Designing a nanobody against a SnoaL-like protein

Target, a SnoaL-like domain-containing protein from Alphaproteobacteria: MDNAERMAIARACVDTSNDHDVDRIATMLAPDVAYRSSGVGAHDGAEAILAMNQVFFADYPDVCCDPENSRSIPDDEVEFDFTITLAGASHRGVERVFVGDNGRITRVEVER

Starting nanobody: EVQLVESGGGLVQAGGSLRLSCVASGITSLSPFMAWYRQPPGNERDWVATIGSSSAKYADSVKGRFTVSRDNAKNTLYLQMNSLEPEDTATYYCWDFFREIWGQGTLVTVSS

Here is the predicted structure of the unmutated complex.
């Protein structure tokens, strides 16, 4: 899989998350996906990540993430800066999305 | 220092009930997102339930039998376990998503 395809998949994940479409997010994740965040901690496996997304979107129905400066990094990584709006406040950070050869997301890392 | 301490485990017959508690100390309030995990003997830690501010989600294996709740005045997370089966035998851990801390665990043994 080339870097342009990986970048398209990472962008589609952000767009799907902004739609709060957990059922579609489920189709994008590897079963053993890992999630690591300095702000919300560690989650392992698609089921746990989807549950976290569901309670998070229920708590923050207006949450929206604005990605920018997407860049491809070696080792299946796509990195971008983001601004996320939560309860009327903006927060910035960096996200890294790892896409496997089958097009499924295998790891997500978020830094504030 | 923030600590999580689980209690309420023990030996119970199949079909029985237990209520687990997870008490947080060193803080004035529980994090908005908390979870229960369990580790069966000789196996990996499995996700059980997640609770946010307004909703909760459960693993398919425990839906309808387990209920997660919180009492913020007591800084306590609960897991009510009903209709227990031998397959529920595990050490149960609470997890604080934002602080990334585990408790020491409480053992539940369900006998046939």
């Amino acid at each position: 899989m080339d870097n342009a395809e990986r970048m398209a998949i990472a962008r589609a994940c952000v767009d799907t998350s902004n739609d709060h479409d957990v059922d579609r997010i489920a189709t994008m994740l590897a079963p053993d996906v890992a999630y690591r965040s300095s702000g919300v901690g560690a989650h392992d496996g698609a089921e746990a990540i989807l549950a976290m997304n569901q309670v998070f979107f229920a708590d923050y129905p207006d949450v929206c993430c604005d990605p920018e400066n997407s860049r491809s990094i070696p080792d299946d990584e796509v990195e971008f800066d983001f601004t996320i709006t939560l309860a009327g406040a903006s927060h910035r950070g960096v996200e890294r999305v790892f896409v496997g050869d089958n097009g499924r997301i295998t790891r997500v890392e978020v830094e504030r | 220092e923030v600590q999580l301490v689980e209690s309420g485990g023990g030996l119970v017959q199949a079909g029985g009930s237990l209520r687990l508690s997870c008490v947080a100390s060193g803080i004035t309030s529980l994090s908005p997102f908390m979870a229960w995990y369990r580790q069966p003997p000789g196996n990996e830690r499995d996700w059980v339930a997640t609770i946010g501010s307004s909703s909760a989600k459960y693993a398919d294996s425990v839906k309808g039998r387990f209920t997660v709740s919180r009492d913020n005045a007591k800084n306590t997370l609960y897991l009510q376990m009903n209709s227990l089966e031998p397959e529920d035998t595990a050490t149960y851990y609470c997890w604080d998503f934002f602080r990334e801390i585990w408790g020491q665990g409480t053992l539940v043994t369900v006998s046939s």

The site spans the target's Ser38–Gly41 loop, Ala42–Asp44 strand and helical residues from Glu47 to Asp59. Initially, the binder's Trp47, Lys57 and Phe33 lie along the helical surface, while its Ser53 and Ser54 hydrogen-bond to target Asp59.

All structures and binding changes here are computed, not measured. Numbering runs sequentially along each chain, not by an antibody scheme. Each step mutates the binder's best design so far and is compared with it.

Step 1. What does Thr50Tyr + Phe97Leu do? Prediction: It is damaging. The original residues only graze target Val55 and His43, and the variant has no reliable pose. Tyrosine may be too bulky at 50, but neither mutation is tested alone.

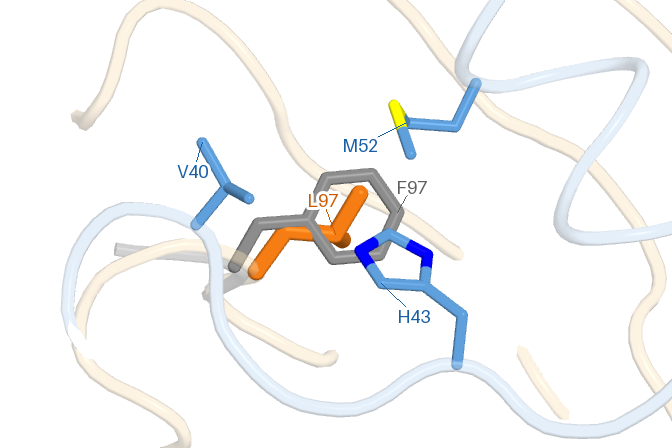
Phe97Leu near target Val40, His43 and Met52, with old side chains gray, new ones orange and target residues blue. In every panel, a dashed line is a polar contact in that particular model; the text follows the consensus of the predictions, so the two can differ.

Step 2. How does Gly52Asn + Lys57Val + Glu100Thr fare? Prediction: The set is strongly damaging. Lys57 originally rests against target Ala51 and Gln54, Gly52 skims target Val55 and Asp59, and Glu100 brushes target Ser37. With no dependable new pose, the cause is unclear.

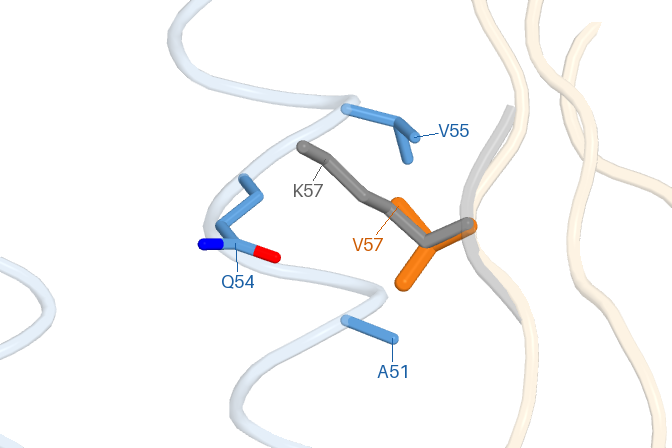
Lys57Val beside target Ala51, Gln54 and Val55.

Step 3. What about Gly52Leu + Ser55Asn + Glu100Asp? Prediction: This is very damaging. All three original residues make slight contacts, and the variant cannot be placed with confidence. Glycine has no side chain, so leucine could crowd CDR2 against the helix.

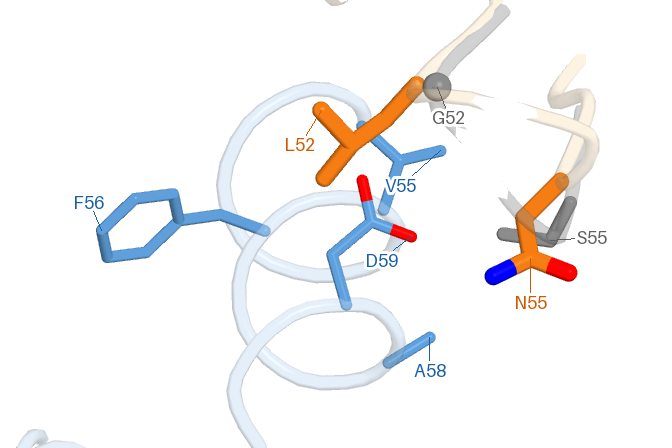
Gly52Leu + Ser55Asn near target Val55, Phe56, Ala58 and Asp59.

Step 4. What follows from Gly52Arg + Phe98Tyr? Prediction: The pair is severely damaging, leaving the pose uncertain. Phe98 has no stable target contact to lose, so suspicion falls on arginine, which may not fit despite its attraction to target Asp59.

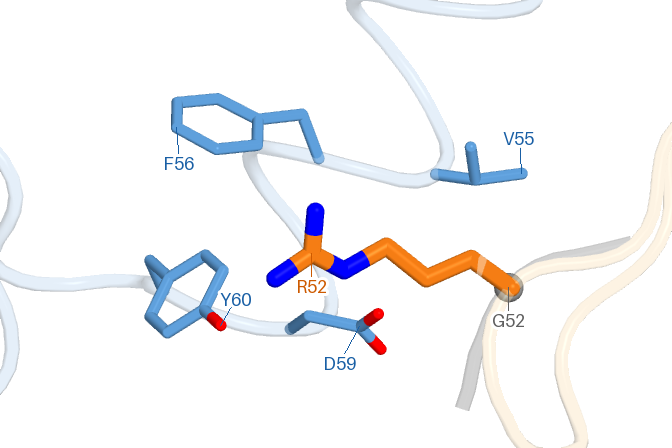
Gly52Arg near target Val55, Phe56, Asp59 and Tyr60.

Step 5. How does Ser53Tyr + Glu100Tyr compare? Prediction: It is highly damaging. Ser53's hydrogen bonds to target Asp59 and Glu100's light contact with target Ser37 give way to an unresolved pose. Either new ring could be responsible.

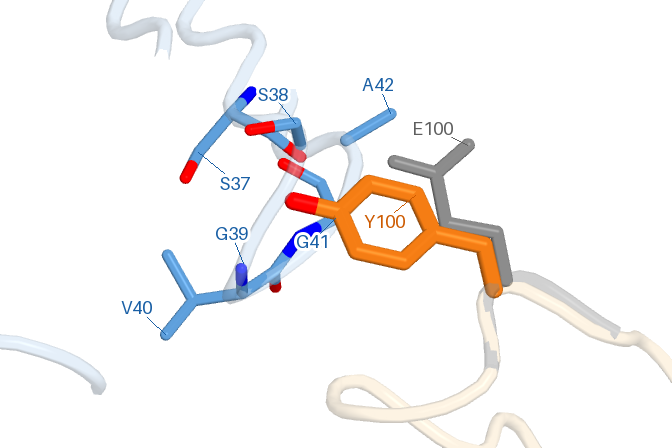
Glu100Tyr beside target residues Ser37 to Ala42.

Step 6. What is the effect of Gly52Val + Ser55Gly? Prediction: The effect is strongly damaging. Both positions start at the edge of target Val55, and no credible pose emerges. Even valine may be too large at 52, although the new glycine could also loosen the loop.

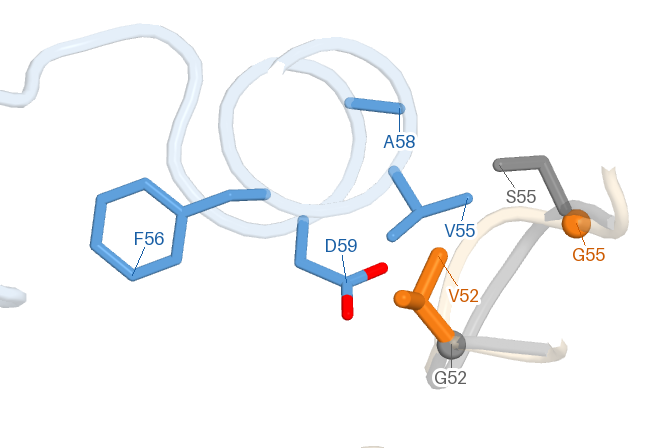
Gly52Val + Ser55Gly near target Val55, Phe56, Ala58 and Asp59.

Step 7. And Gly52Arg + Ser54Arg + Phe98Tyr? Prediction: Together they are very damaging. This adds to step 4 the replacement of a serine that hydrogen-bonds to target Asp59. The pose remains uncertain, so extra positive charge offers no apparent rescue.

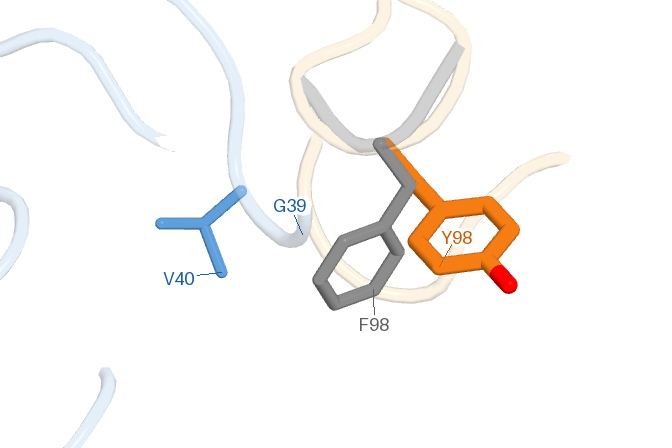
Phe98Tyr near target Gly39 and Val40.

Step 8. What does Phe33Ile + Ser53Arg + Lys57Val do? Prediction: It is advantageous, and all three are carried forward. Ile33 keeps target Val55 and Phe56 but releases Asp59 and Tyr60. Arg53 retains the backbone hydrogen bond to target Asp59 and packs against it, while Ser54 loses its bonds there. Val57 preserves lysine's contacts. Arginine may suit the acidic neighbor, but the credit cannot be divided.

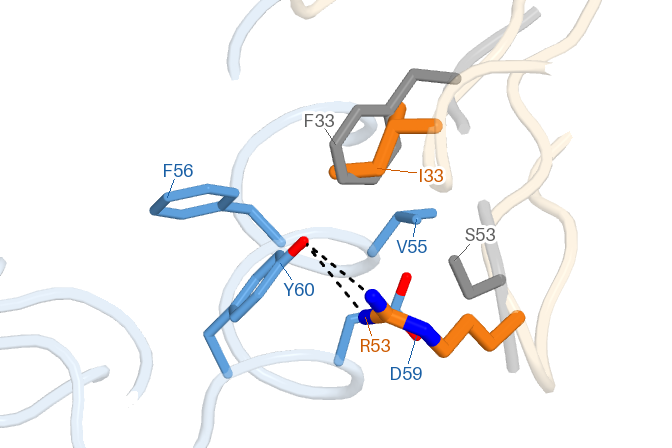
Phe33Ile + Ser53Arg beside target Val55, Phe56, Asp59 and Tyr60.

Step 9. How does Arg53Ile + Glu100His fare? Prediction: The pair is damaging. Ile53 preserves arginine's contacts with target Asp59. Glu100 by now hydrogen-bonds to target Ser37 and forms a salt bridge with target Arg112, and histidine keeps only the former. Losing complementary charge at either position may explain the decline.

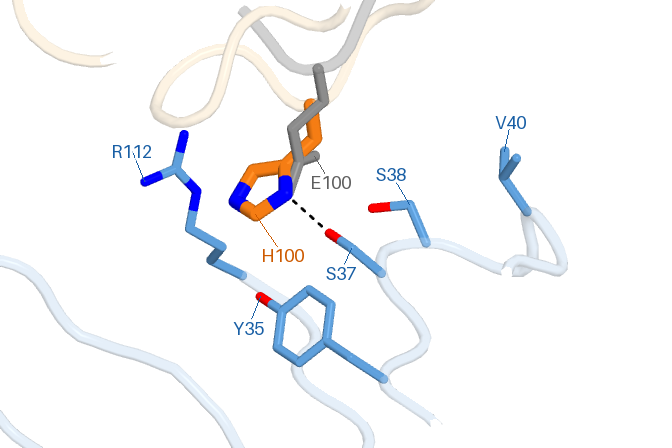
Glu100His near target Tyr35, Ser37, Ser38, Val40 and Arg112.

Step 10. What comes of Ile51Val + Ser54Thr + Val57Trp? Prediction: The combination is severely damaging, with no trustworthy pose. The first two are modest changes at marginal contacts. Tryptophan is the likelier problem, since it may overfill valine's place against target Ala51 and Gln54.

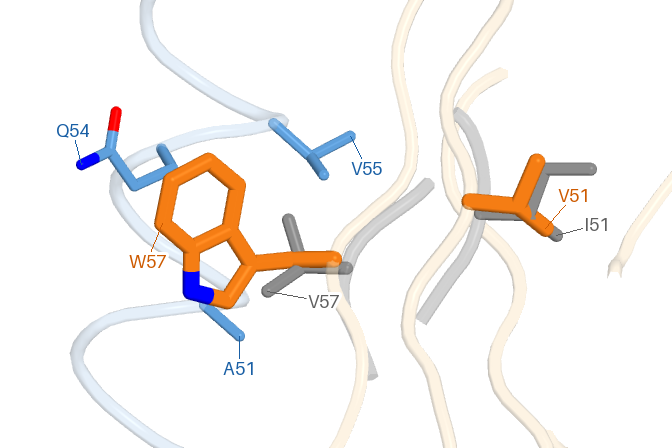
Ile51Val + Val57Trp beside target Ala51, Gln54 and Val55.

Step 11. What about Pro32Ser + Ser55Leu? Prediction: This is advantageous, and both are kept. Both positions previously make only glancing contact. Ser32 now hydrogen-bonds to target Tyr60, and Leu55 settles against target Gln54 and Val55. The polar bond, the added nonpolar cover or both could account for the gain.

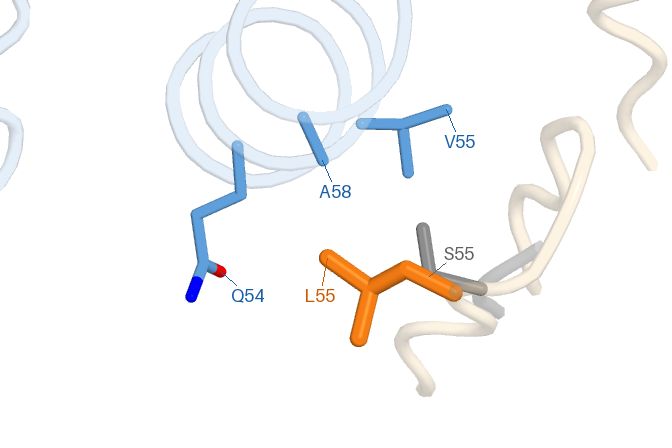
Ser55Leu beside target Gln54, Val55 and Ala58.

Step 12. How does Ser32Trp + Ile51Met + Glu100Gln compare? Prediction: It is strongly damaging. Trp32 trades the hydrogen bond for packing on target Phe56, Asp59 and Tyr60. Met51 loses a faint contact, Gln100 holds neither target Ser37 nor Arg112, and Leu55 slips off target Gln54. The added aromatic surface apparently cannot offset these losses.

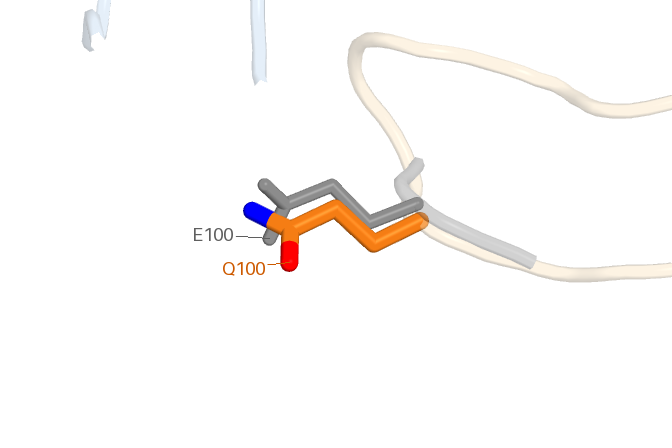
Glu100Gln with the old binder laid onto the new pose, and no target residue close enough to draw.

Step 13. What follows from Arg53His + Trp95Ser + Phe97Asn? Prediction: The set is advantageous, and all three are retained. The pose shifts. Asn97 leaves phenylalanine's partners, target Met52 and Phe56, to meet target His43 and hydrogen-bond to target Ala42 through both backbone and side chain. Ser95 gives up target His43, while His53 keeps the backbone bond and packing at target Asp59 but loses arginine's other hydrogen bonds. Ile33, Thr50 and Phe98 gain target Val40, Ala51 and Gly39, respectively. Smaller CDR3 side chains may let the backbone reach the strand.

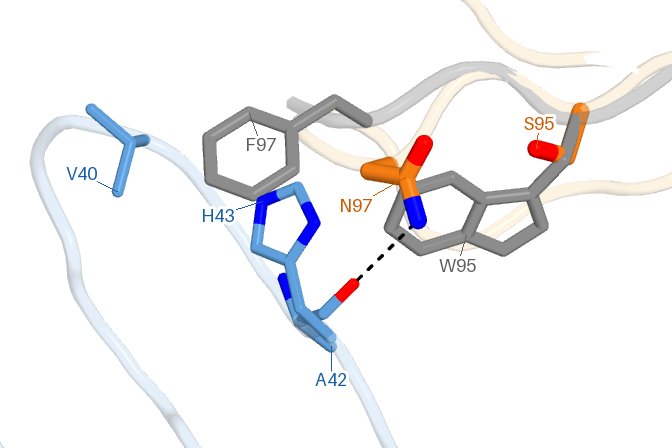
Trp95Ser + Phe97Asn near target Val40, Ala42 and His43, with the old binder laid onto the new pose.

Step 14. What does Ile51Ala + Ser54Thr + Asn97Asp do? Prediction: It is highly damaging. Ala51 still grazes target Val55, and Thr54 gains hydrogen bonds to target Asp59. Asp97 bonds to target His43 but loses both links to target Ala42. That lost strand pairing may be the cost, though alanine could also weaken the binder's own packing.

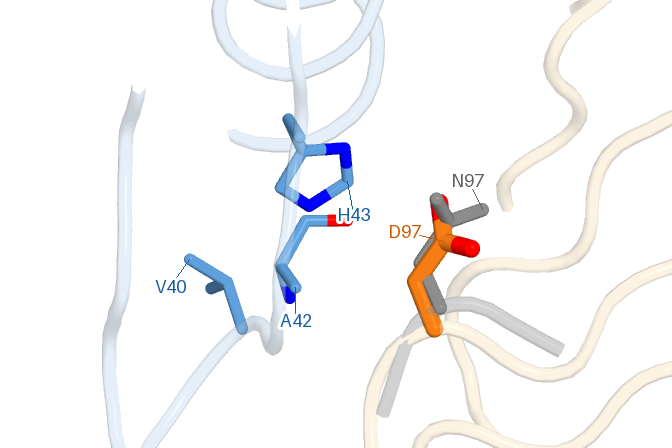
Asn97Asp beside target Val40, Ala42 and His43.

Step 15. And Thr50Val + Leu55Phe? Prediction: The pair is very damaging, and the pose becomes unreliable. Thr50 sits against target Ala51 and Val55, and Leu55 against target Gln54, Val55 and Ala58. Shape may matter more here than added hydrophobicity.

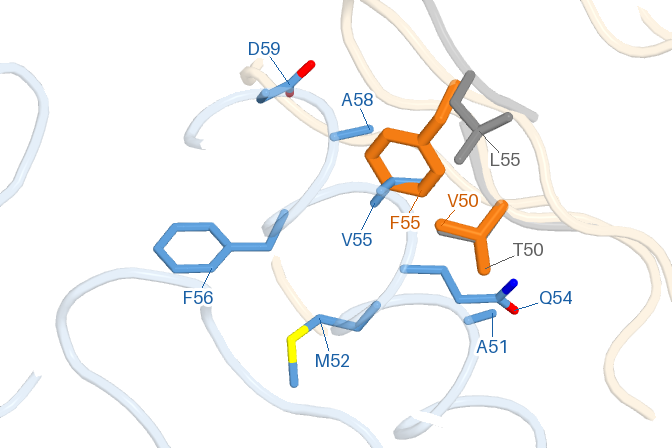
Thr50Val + Leu55Phe along the target helix from Ala51 to Asp59.

Step 16. How does Val57Thr + Phe98Tyr fare? Prediction: It is tolerated, with essentially no change, and is not adopted. Thr57 keeps target Ala51 and replaces packing on target Gln54 with a hydrogen bond. Tyr98 touches target Gly39 as phenylalanine does, and Ser54 gains bonds to target Ala58 and Asp59. More hydrogen bonds need not help, perhaps because water satisfies these groups equally well.

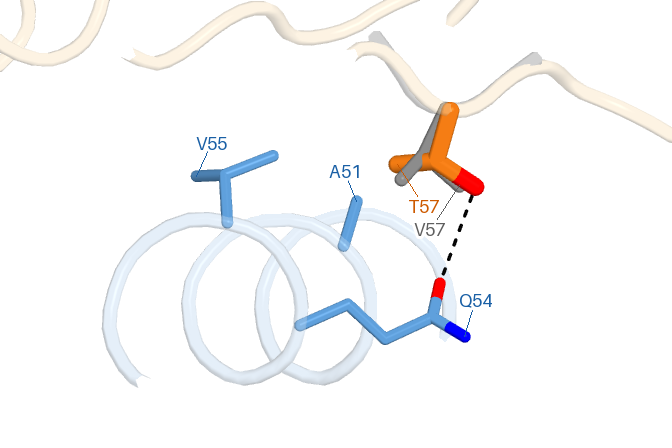
Val57Thr beside target Ala51, Gln54 and Val55.

Step 17. What is the effect of Asn97Pro? Prediction: It is advantageous and is kept. Proline gives up asparagine's side-chain hydrogen bond but preserves the backbone bond with target Ala42 and the packing on target His43. Its ring may hold CDR3 in a shape that presents the backbone carbonyl to the strand.

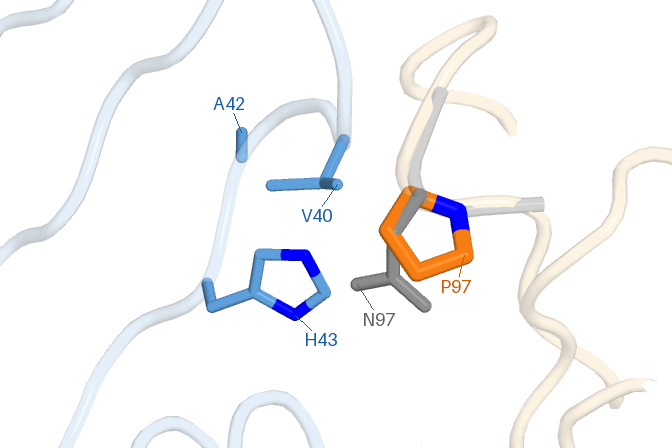
Asn97Pro beside target Val40, Ala42 and His43.

Step 18. What about Ile33Gln + Gly52His + Phe98Tyr? Prediction: This is severely damaging, with no convincing pose. Glutamine replaces a nonpolar contact with target Val40 and Val55, and histidine adds bulk beside the helix. Either is a likelier cause than Tyr98, which is accommodated in step 16.

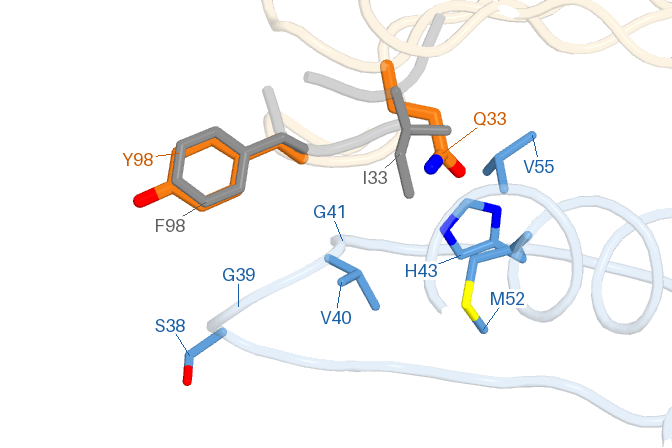
Ile33Gln + Phe98Tyr near the target's Ser38–Gly41 loop, His43, Met52 and Val55.

The best design overall comes from step 17 and is predicted to bind far better than the start: EVQLVESGGGLVQAGGSLRLSCVASGITSLSSIMAWYRQPPGNERDWVATIGHSLAVYADSVKGRFTVSRDNAKNTLYLQMNSLEPEDTATYYCSDPFREIWGQGTLVTVSS

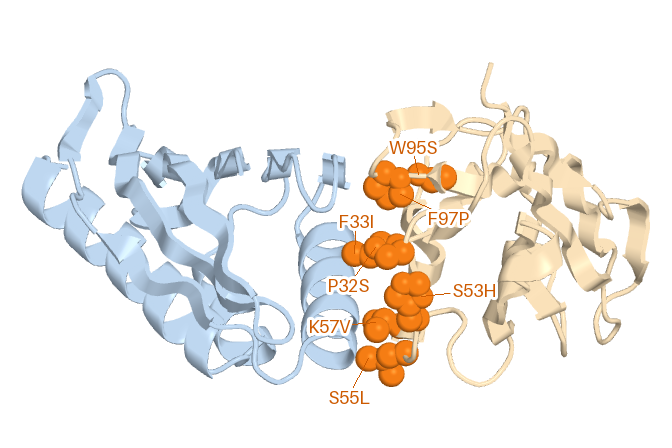
The final complex, with the target pale blue, the binder pale orange and side chains that differ from the start as orange spheres.

The predictions favor close-fitting cover of the target's helical surface. Binder Trp47 lies over target Glu47, Ala48 and Ala51. Nonpolar Ile33 and Leu55 join Thr50 around target Val55, while compact Val57, or threonine in its place, meets target Ala51 and Gln54. Target Asp59 takes hydrogen bonds from binder Ser54 and the backbone of His53.

At the strand, the predictions favor backbone pairing with target Ala42, best supported by binder Pro97, the only mutation tested alone. An aromatic residue at binder 98 covers target Gly39.

They also favor keeping binder Gly52 and Glu100, the latter finally resting against target Ala42. Every variant replacing either fares worse, though always with other mutations present. With the same caveat, they disfavor aromatic bulk at binder 50, 55 and 57, and aspartate at 97.